# Nanobody design against a FeoA family protein

The target is a FeoA family protein from Intrasporangium calvum, and the sequence used here may be one domain of it.

Target sequence: MNLIGLTRRSQPDTQPPAGSDHPSAPTPGSDRSPTLARHPLGSTVVLATPRLGTAAIRRLGELGLRSGTEVVILHRTAGRGRVIATGTTRIALDRATLDAWPAEVAR

The site includes the target's strand residues V46, G68, E70, E104 and V105, loop residues A48, R66 and S67, and helix residues I57 and G61. All structures and outcomes described here are model predictions, and none comes from an experiment.

The binder is a 119-residue nanobody. Numbering runs sequentially along each chain and follows no antibody scheme.

Starting design: QVKLQESGGGLVQPGESLTLSCAVSVRIDGNFVFGWYRQAPGKQREMVASIDGGDITYYLDSVKGRFTVSRDNTKNTVKLQMNSLKPEDTAIYYCNAILLRGGRAERYWGQGTQVTVSS

In silico complex, binder last:
């Protein structure tokens, strides 16, 4: 439910207005992988560790969404969320979770 | 390029233990996810255990409580402690690494080590 409260003004400066954002473009070895909110729809990506508490990380891993899992970003949901797929599992993630979850393009 | 070399496989009797080791050719850090996979004849390869950069571990249900994965970043090794081995654990065991750094994921496999548990 975090989508609605996030105006461009109240957002962290890690989501600048406009644009093609190279906001503080990361260098290799920093925590700068695009999050699940930022990869294009249709992308296949590998999950890194989400920036969530350990209990949440374990719970997501039990659903099959662990670091190292390959997922496809399928669709938007009405609340600015996204549906992701891994194998036969499809899970809708809200915007806050998507923003907390770095991922790398799959090879 | 990252190279992975498994060791520690062998022939054992049911109930015995083995420790598999995976030597990693580069410095390990929190950008790696490691896994142990196994493949028995005529079966698909399956993940047995994984450990992420924050040391969170996951296990196949049939080995939970018997197998323990660990990593030692200072020694560039990943280990799988296998206790209470059963004939059903007979397989080639593979070390797997996923390097998650800017731009893309990179995946690496070892050559495998045979574990045989006599019936």
């Amino acid at each position: 439910m975090n989508l609605i409260g996030l105006t461009r003004r109240s957002q962290p400066d890690t989501q600048p207005p406009a644009g093609s954002d190279h906001p503080s473009a990361p260098t290799p070895g920093s925590d700068r992988s695009p999050t699940l909110a930022r990869h294009p729809l249709g992308s296949t990506v590998v999950l890194a560790t989400p920036r969530l508490g350990t209990a949440a990380i374990r719970r997501l891993g039990e659903l099959g969404l662990r670091s190292g899992t390959e997922v496809v970003i399928l669709h938007r949901t009405a609340g600015r969320g996204r549906v992701i797929a891994t194998g036969t599992t499809r899970i809708a993630l809200d915007r806050a979770t998507l923003d907390a979850w770095p991922a790398e393009v799959a090879r | 390029q990252v190279k992975l070399q498994e060791s520690g496989g062998g022939l054992v009797q049911p109930g015995e233990s083995l420790t598999l080791s995976c030597a990693v050719s580069v410095r390990i850090d929190g950008n790696f996810v490691f896994g142990w996979y196994r493949q028995a004849p005529g079966k698909q390869r399956e993940m047995v255990a994984s450990i992420d950069g924050g040391d969170i571990t996951y296990y196949l249900d049939s080995v939970k409580g018997r197998f323990t994965v660990s990593r030692d970043n200072t020694k560039n090794t990943v280990k799988l402690q296998m206790n209470s081995l059963k004939p059903e654990d007979t397989a080639i065991y593979y070390c797997n690494a996923i390097l998650l750094r800017g731009g893309r994921a990179e995946r690496y496999w070892g050559q495998g080590t045979q574990v045989t548990v006599s019936s």

At the start, binder V33 and D52 rest against target S67, M47 against target R66, and I56 against target I57. Binder Y58 lies on target G61 and R66 and hydrogen bonds to the I57 backbone. In CDR3, I98 meets target G68, L100 covers target V46, A48 and E104, and the backbone of G103 to A105 bonds to target E104 and V105. Binder R107 forms a salt bridge with target E70. Each mutant is made from the running best and compared with it.

## 1. Position 102

Changing G to H at position 102 in CDR3 leaves predicted binding about the same. Both residues only graze target E104, so the added ring finds no real partner. The starting design remains the running best.

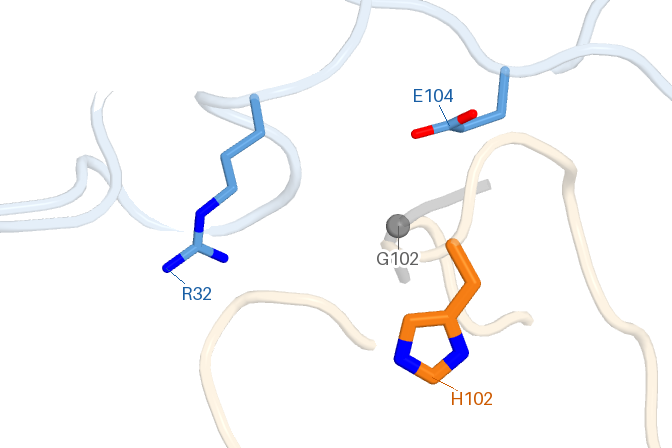
G to H at position 102 near target R32 and E104, with the old side chain gray, the new one orange and target residues blue. Each close-up shows one of several predicted models, with close polar atoms joined by dashes; only those that persist from model to model count as bonds in the text.

## 2. Position 33

With V to I at position 33 in CDR1, the mutant is predicted to bind better and becomes the running best. Isoleucine still rests on target S67, and its extra carbon may fill the space more snugly.

Binder I98 gains contact with target V46, and binder R107 bonds to the target G68 backbone. Meanwhile, binder D52 loses its packing against target S67, and binder I56 and Y58 lose their contacts with target I57.

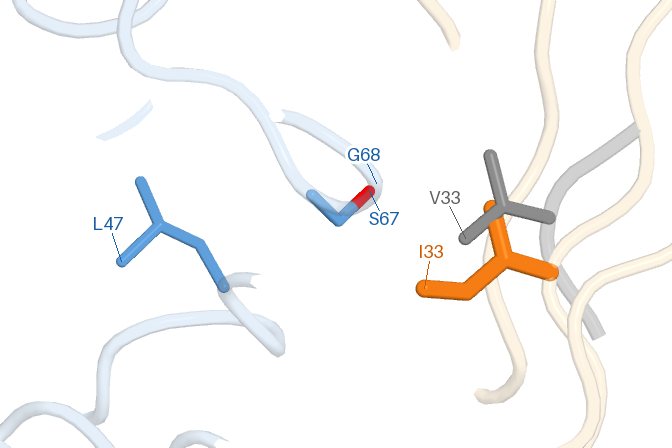
V to I at position 33, with target L47, S67 and G68.

## 3. Position 52

D to E at position 52 in CDR2 is expected to reduce affinity sharply. The aspartate hydrogen bonds to target T49, whereas the mutant has no reliable placement on the target. Since the charge is unchanged, the longer side chain probably fits this spot poorly.

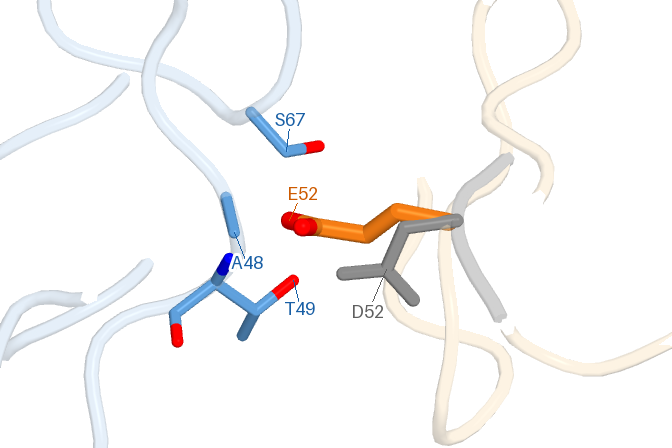
D to E at position 52, overlaid on the earlier pose, with target A48, T49 and S67.

## 4. Position 104

Computed binding goes down with R to K at position 104 in CDR3. The backbone bond to target E104 and the contact with target R107 persist, but lysine puts its positive charge close to that arginine. A new salt bridge from binder E106 to target R107 does not compensate. Arginine is positive too, but its flat, spread-out charge may sit more comfortably against another arginine.

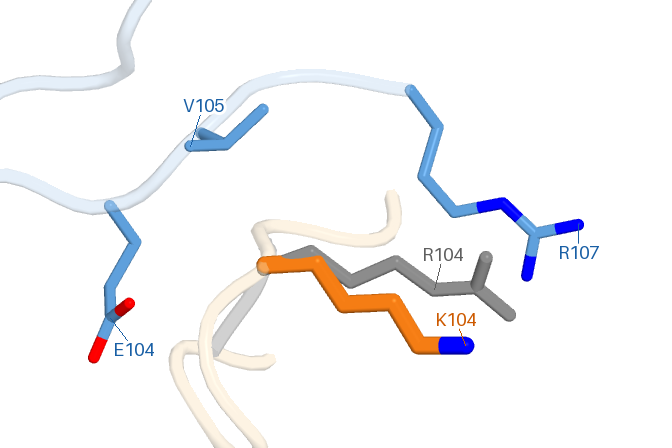
R to K at position 104, with target E104, V105 and R107.

## 5. Positions 50 and 105

S to G at position 50 in CDR2, together with A to F at position 105 in CDR3, is computed to be strongly unfavorable. No dependable complex emerges. Binder S50 only brushes target R66, while A105 sits on target V46 and pairs its backbone with target V105. A large ring could crowd that pairing, though this mutant cannot separate the two changes.

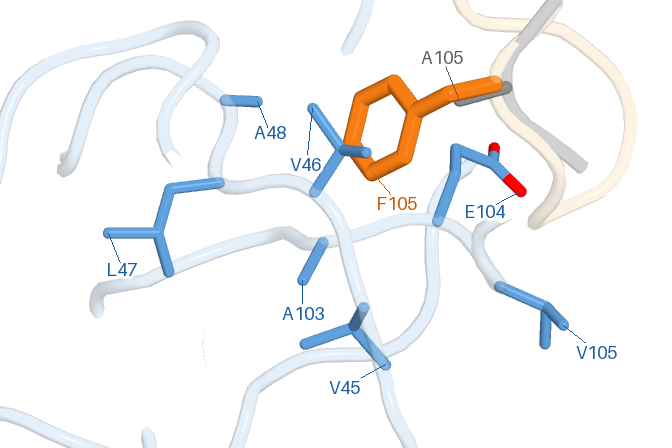
A to F at position 105, overlaid on the earlier pose, with target V45 to A48 and A103 to V105.

## 6. Position 103

The mutant with G to R at position 103 in CDR3 is predicted to bind worse. Glycine lies lightly against target E104 and V105. With arginine, the nanobody adopts a different pose, in which this residue bonds to target T69 and the backbones of S67 and E70. These bonds come with a relocated interface, suggesting that the original arrangement accommodates arginine poorly.

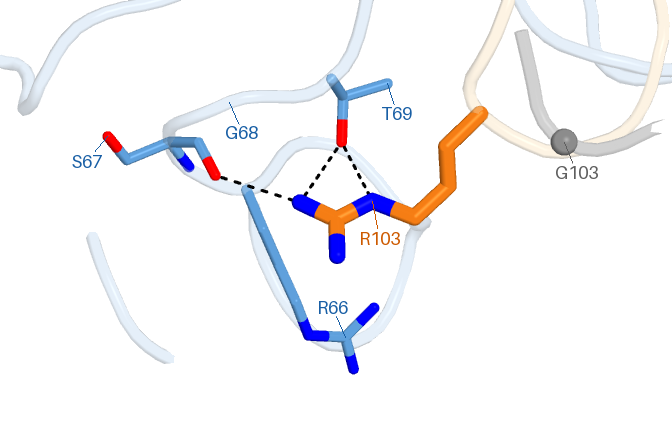
G to R at position 103, with the old binder overlaid on the new pose beside target R66 to T69.

## 7. Position 107

R to H at position 107 in CDR3 lowers computed binding steeply. The binder's arginine donates a hydrogen bond to the target G68 backbone, and with histidine the pose becomes uncertain. Histidine is shorter and mostly neutral, so it may neither reach G68 nor complement the acidic target E70.

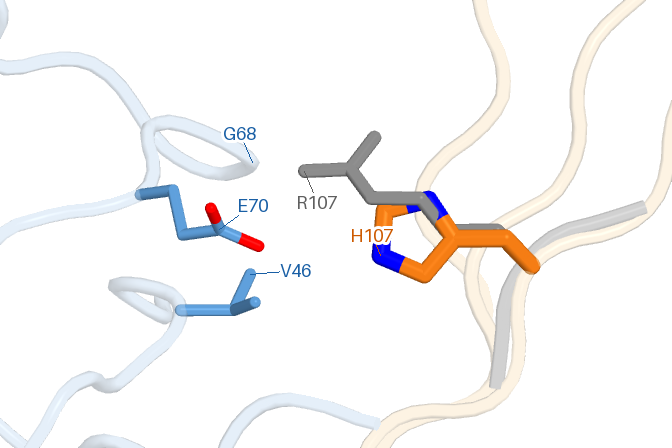
R to H at position 107, overlaid on the earlier pose, with target V46, G68 and E70.

## 8. Positions 52 and 100

Combining D to E at position 52 with L to E at position 100 is expected to reduce affinity greatly, and the mutant cannot be placed with confidence. Binder D52 bonds to target T49, while L100 in CDR3 covers target V46, A48 and E104. An acid seems ill suited to that partly nonpolar, partly acidic patch. However, the change at 52 does similar damage alone, so the cost at 100 is unknown.

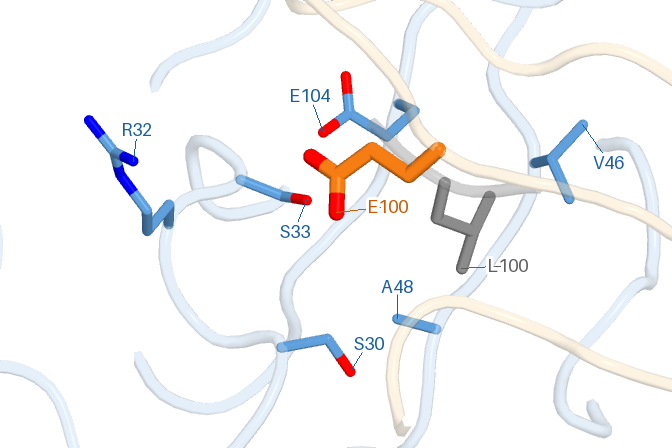
L to E at position 100, overlaid on the earlier pose, with target residues including V46, A48 and E104.

## 9. Position 58

With Y to I at position 58 in CDR2, the nanobody is predicted to bind much worse. Tyrosine lies against target G61 and R66, while the isoleucine mutant finds no convincing pose. An aromatic face can cover a glycine and lie along an arginine, which a shorter, branched side chain probably cannot match.

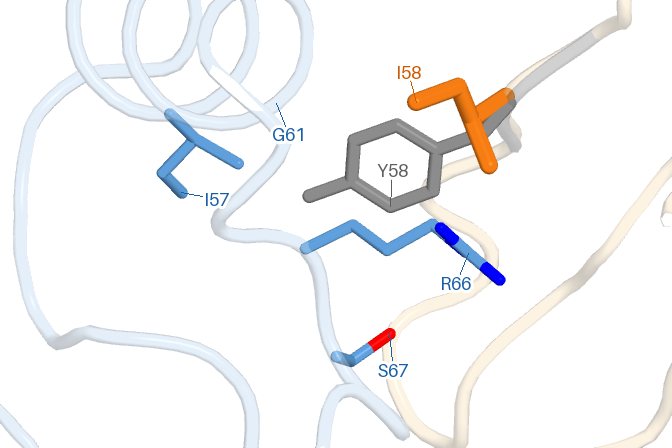
Y to I at position 58, overlaid on the earlier pose, with target I57, G61, R66 and S67.

## 10. Position 103

G to P at position 103 is computed to be highly unfavorable. The glycine's light contact with target E104 and V105 gives way to an unreliable pose. Proline restricts the backbone and lacks an amide hydrogen. Taken with the arginine result, this suggests the loop needs glycine's small size or flexibility.

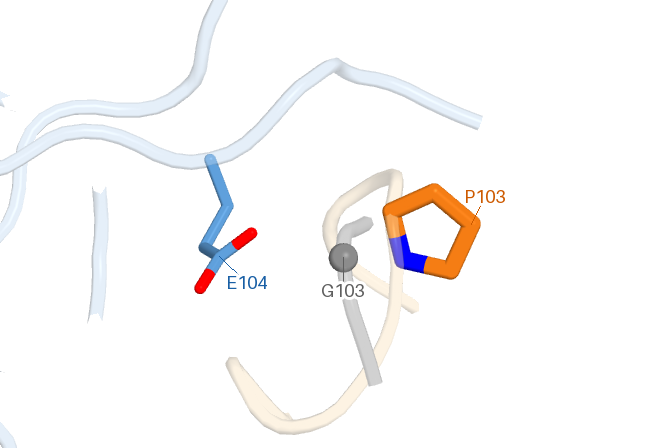
G to P at position 103, overlaid on the earlier pose, with target E104.

## 11. Position 31

Predicted affinity is essentially unchanged by N to Y at position 31 in CDR1. Asparagine skims target S30, and tyrosine settles against target G29. This peripheral contact apparently adds little, and the change is not kept.

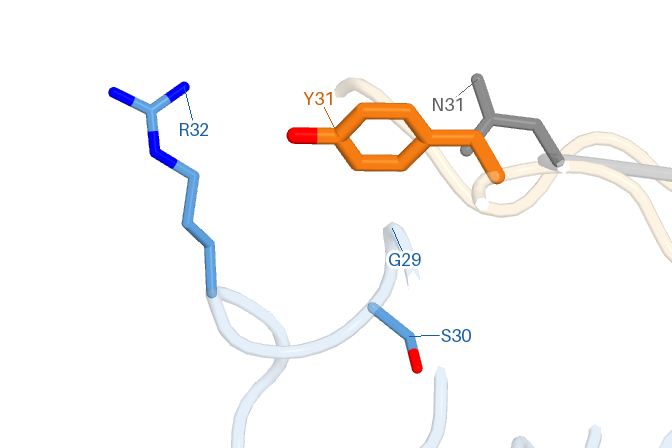
N to Y at position 31, with target G29, S30 and R32.

## 12. Position 101

R to S at position 101 in CDR3 is computed to be neutral. Arginine has no consistent partner, while serine just reaches target E104, and binder N31 gains a bond to the target G29 backbone. The long side chain appears dispensable, but the running best still carries only the change at 33.

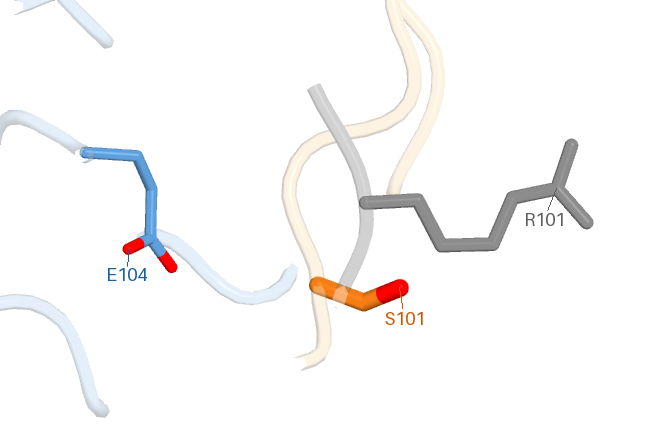
R to S at position 101, with target E104.

## 13. Position 105

Computed binding falls far with A to L at position 105. Alanine fits against target V46 while its backbone pairs with target V105, and leucine leaves no trustworthy pose. Both side chains are nonpolar, so bulk is the likely problem.

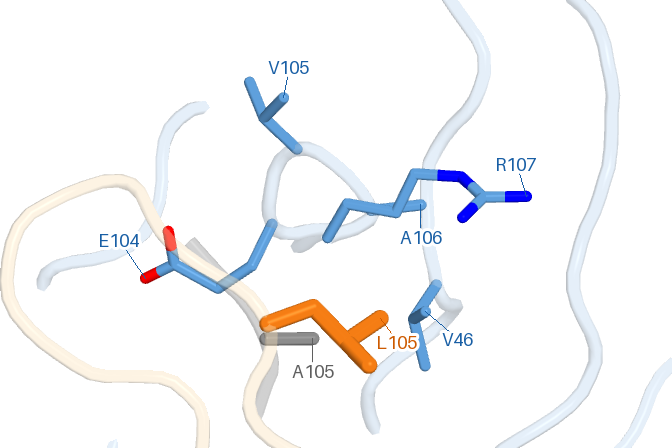
A to L at position 105, overlaid on the earlier pose, with target V46 and E104 to R107.

## 14. Positions 30 and 54

G to R at position 30 in CDR1, together with G to A at position 54 in CDR2, is expected to enhance affinity greatly. Both enter the running best.

Neither glycine has a steady target contact. The new R30 grazes target P17, S30 and D31, and A54 grazes target T49. Binder D52 gains a hydrogen bond and packing with target S67, and binder I56 returns to target I57. The new residues' light contacts hardly explain so large a gain. Replacing glycines may steady the loops, but neither change can take the credit alone.

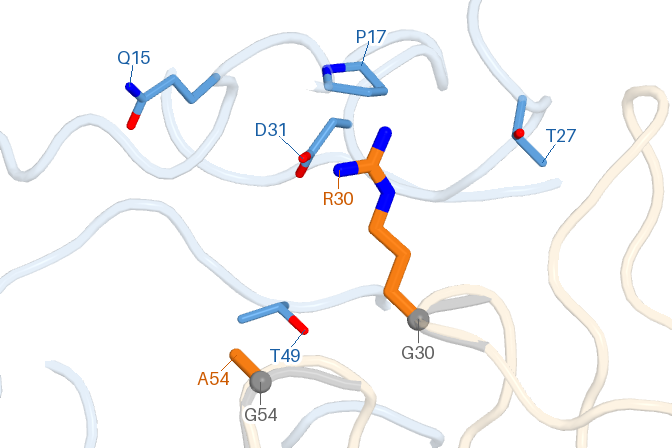
G to R at position 30 and G to A at position 54, with the old binder overlaid on the new pose beside target Q15, P17, T27, D31 and T49.

## 15. Positions 31 and 54

The mutant with N to S at position 31 and A to G at position 54 is predicted to bind worse. Serine gives up asparagine's light contacts with target T27 to S30. Position 54 still brushes target T49, but binder I56 loses target I57. This fits a role for alanine in steadying CDR2, although the change at 31 could also be responsible.

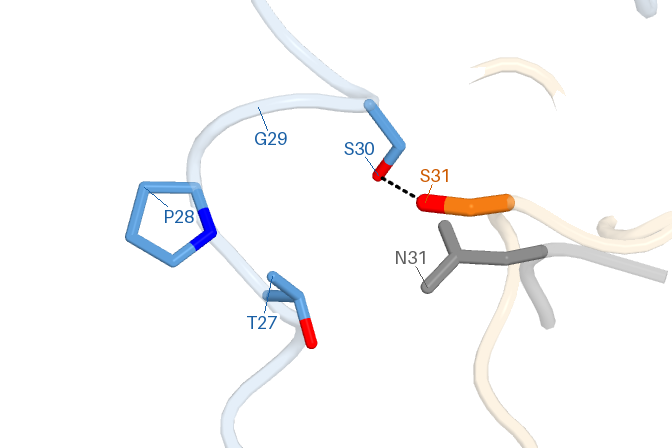
N to S at position 31, with target T27, P28, G29 and S30.

## 16. Position 105

A to H at position 105 is expected to reduce affinity substantially. Histidine keeps alanine's contacts with target V46 and V105 and extends to target E104, A106 and R107. Binder R101 and G102 add backbone bonds to target E104. Yet the pose shifts, and binder L100 leaves target V46. As with leucine, a larger residue seems to disturb the fit, and extra hydrogen bonds do not make up for it.

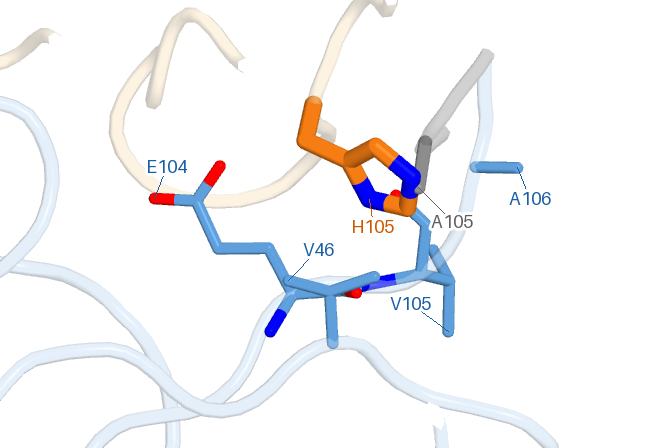
A to H at position 105, with target V46, E104, V105 and A106.

## 17. Position 101

Computed binding goes up with R to G at position 101, and the change joins the running best. Arginine only brushes target P28 and E104, whereas glycine bonds to E104 through its backbone. Binder L100 loses target V46 here too, so that contact appears expendable. Serine was neutral in an earlier background, which suggests the benefit may come from glycine's backbone freedom.

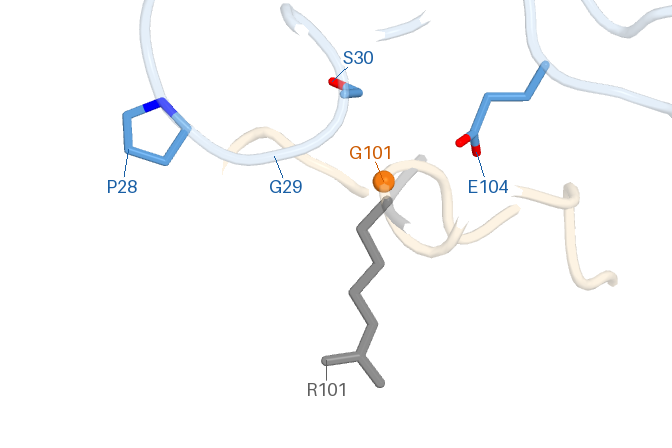
R to G at position 101, with target P28, G29, S30 and E104.

## 18. Position 58

Y to D at position 58 is computed to be very unfavorable. Aspartate keeps contact with target R66 and adds a salt bridge to it. As with isoleucine, the missing aromatic surface is the likely cause, and a charge pair does not replace it.

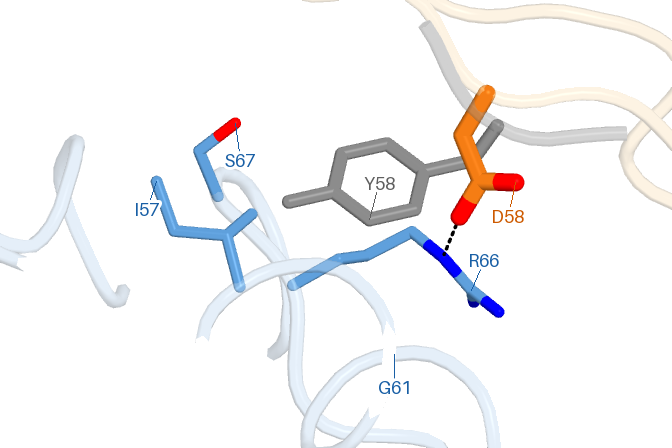
Y to D at position 58, with target I57, G61, R66 and S67.

## The resulting design

The best design carries G to R at position 30, V to I at position 33, G to A at position 54 and R to G at position 101. It is predicted to bind far better than the start, with a confidently modelled interface.

Final sequence: QVKLQESGGGLVQPGESLTLSCAVSVRIDRNFIFGWYRQAPGKQREMVASIDGADITYYLDSVKGRFTVSRDNTKNTVKLQMNSLKPEDTAIYYCNAILLGGGRAERYWGQGTQVTVSS

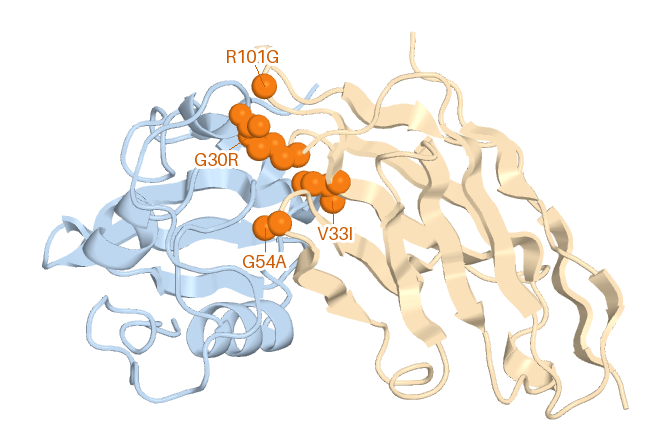
The whole final complex, with the target pale blue, the binder pale orange and side chains that differ from the start as orange spheres.

## What this target wants

Around target T49, R66 and S67, the predictions favor closely fitted side chains: isoleucine at binder position 33, a short acid at 52 and an aromatic ring at 58. They also favor R30 and A54 as a pair. Binder M47, I56, I98 and L100 provide nonpolar contact, though none is tested alone.

Along target V46, E104 and V105, the predictions favor small residues that allow backbone hydrogen bonds: glycine at binder positions 101 and 103, and alanine at 105. Arginine is preferred to lysine at binder position 104 and to histidine at 107, although the latter arginine shows no steady contact in the final model.

The changes to avoid are bulk at 105, arginine or proline at 103, a longer acid at 52 and loss of the ring at 58. Larger residues at 31 and 102 bring no predicted gain, and extra hydrogen bonds do not help in the mutants where the pose moves.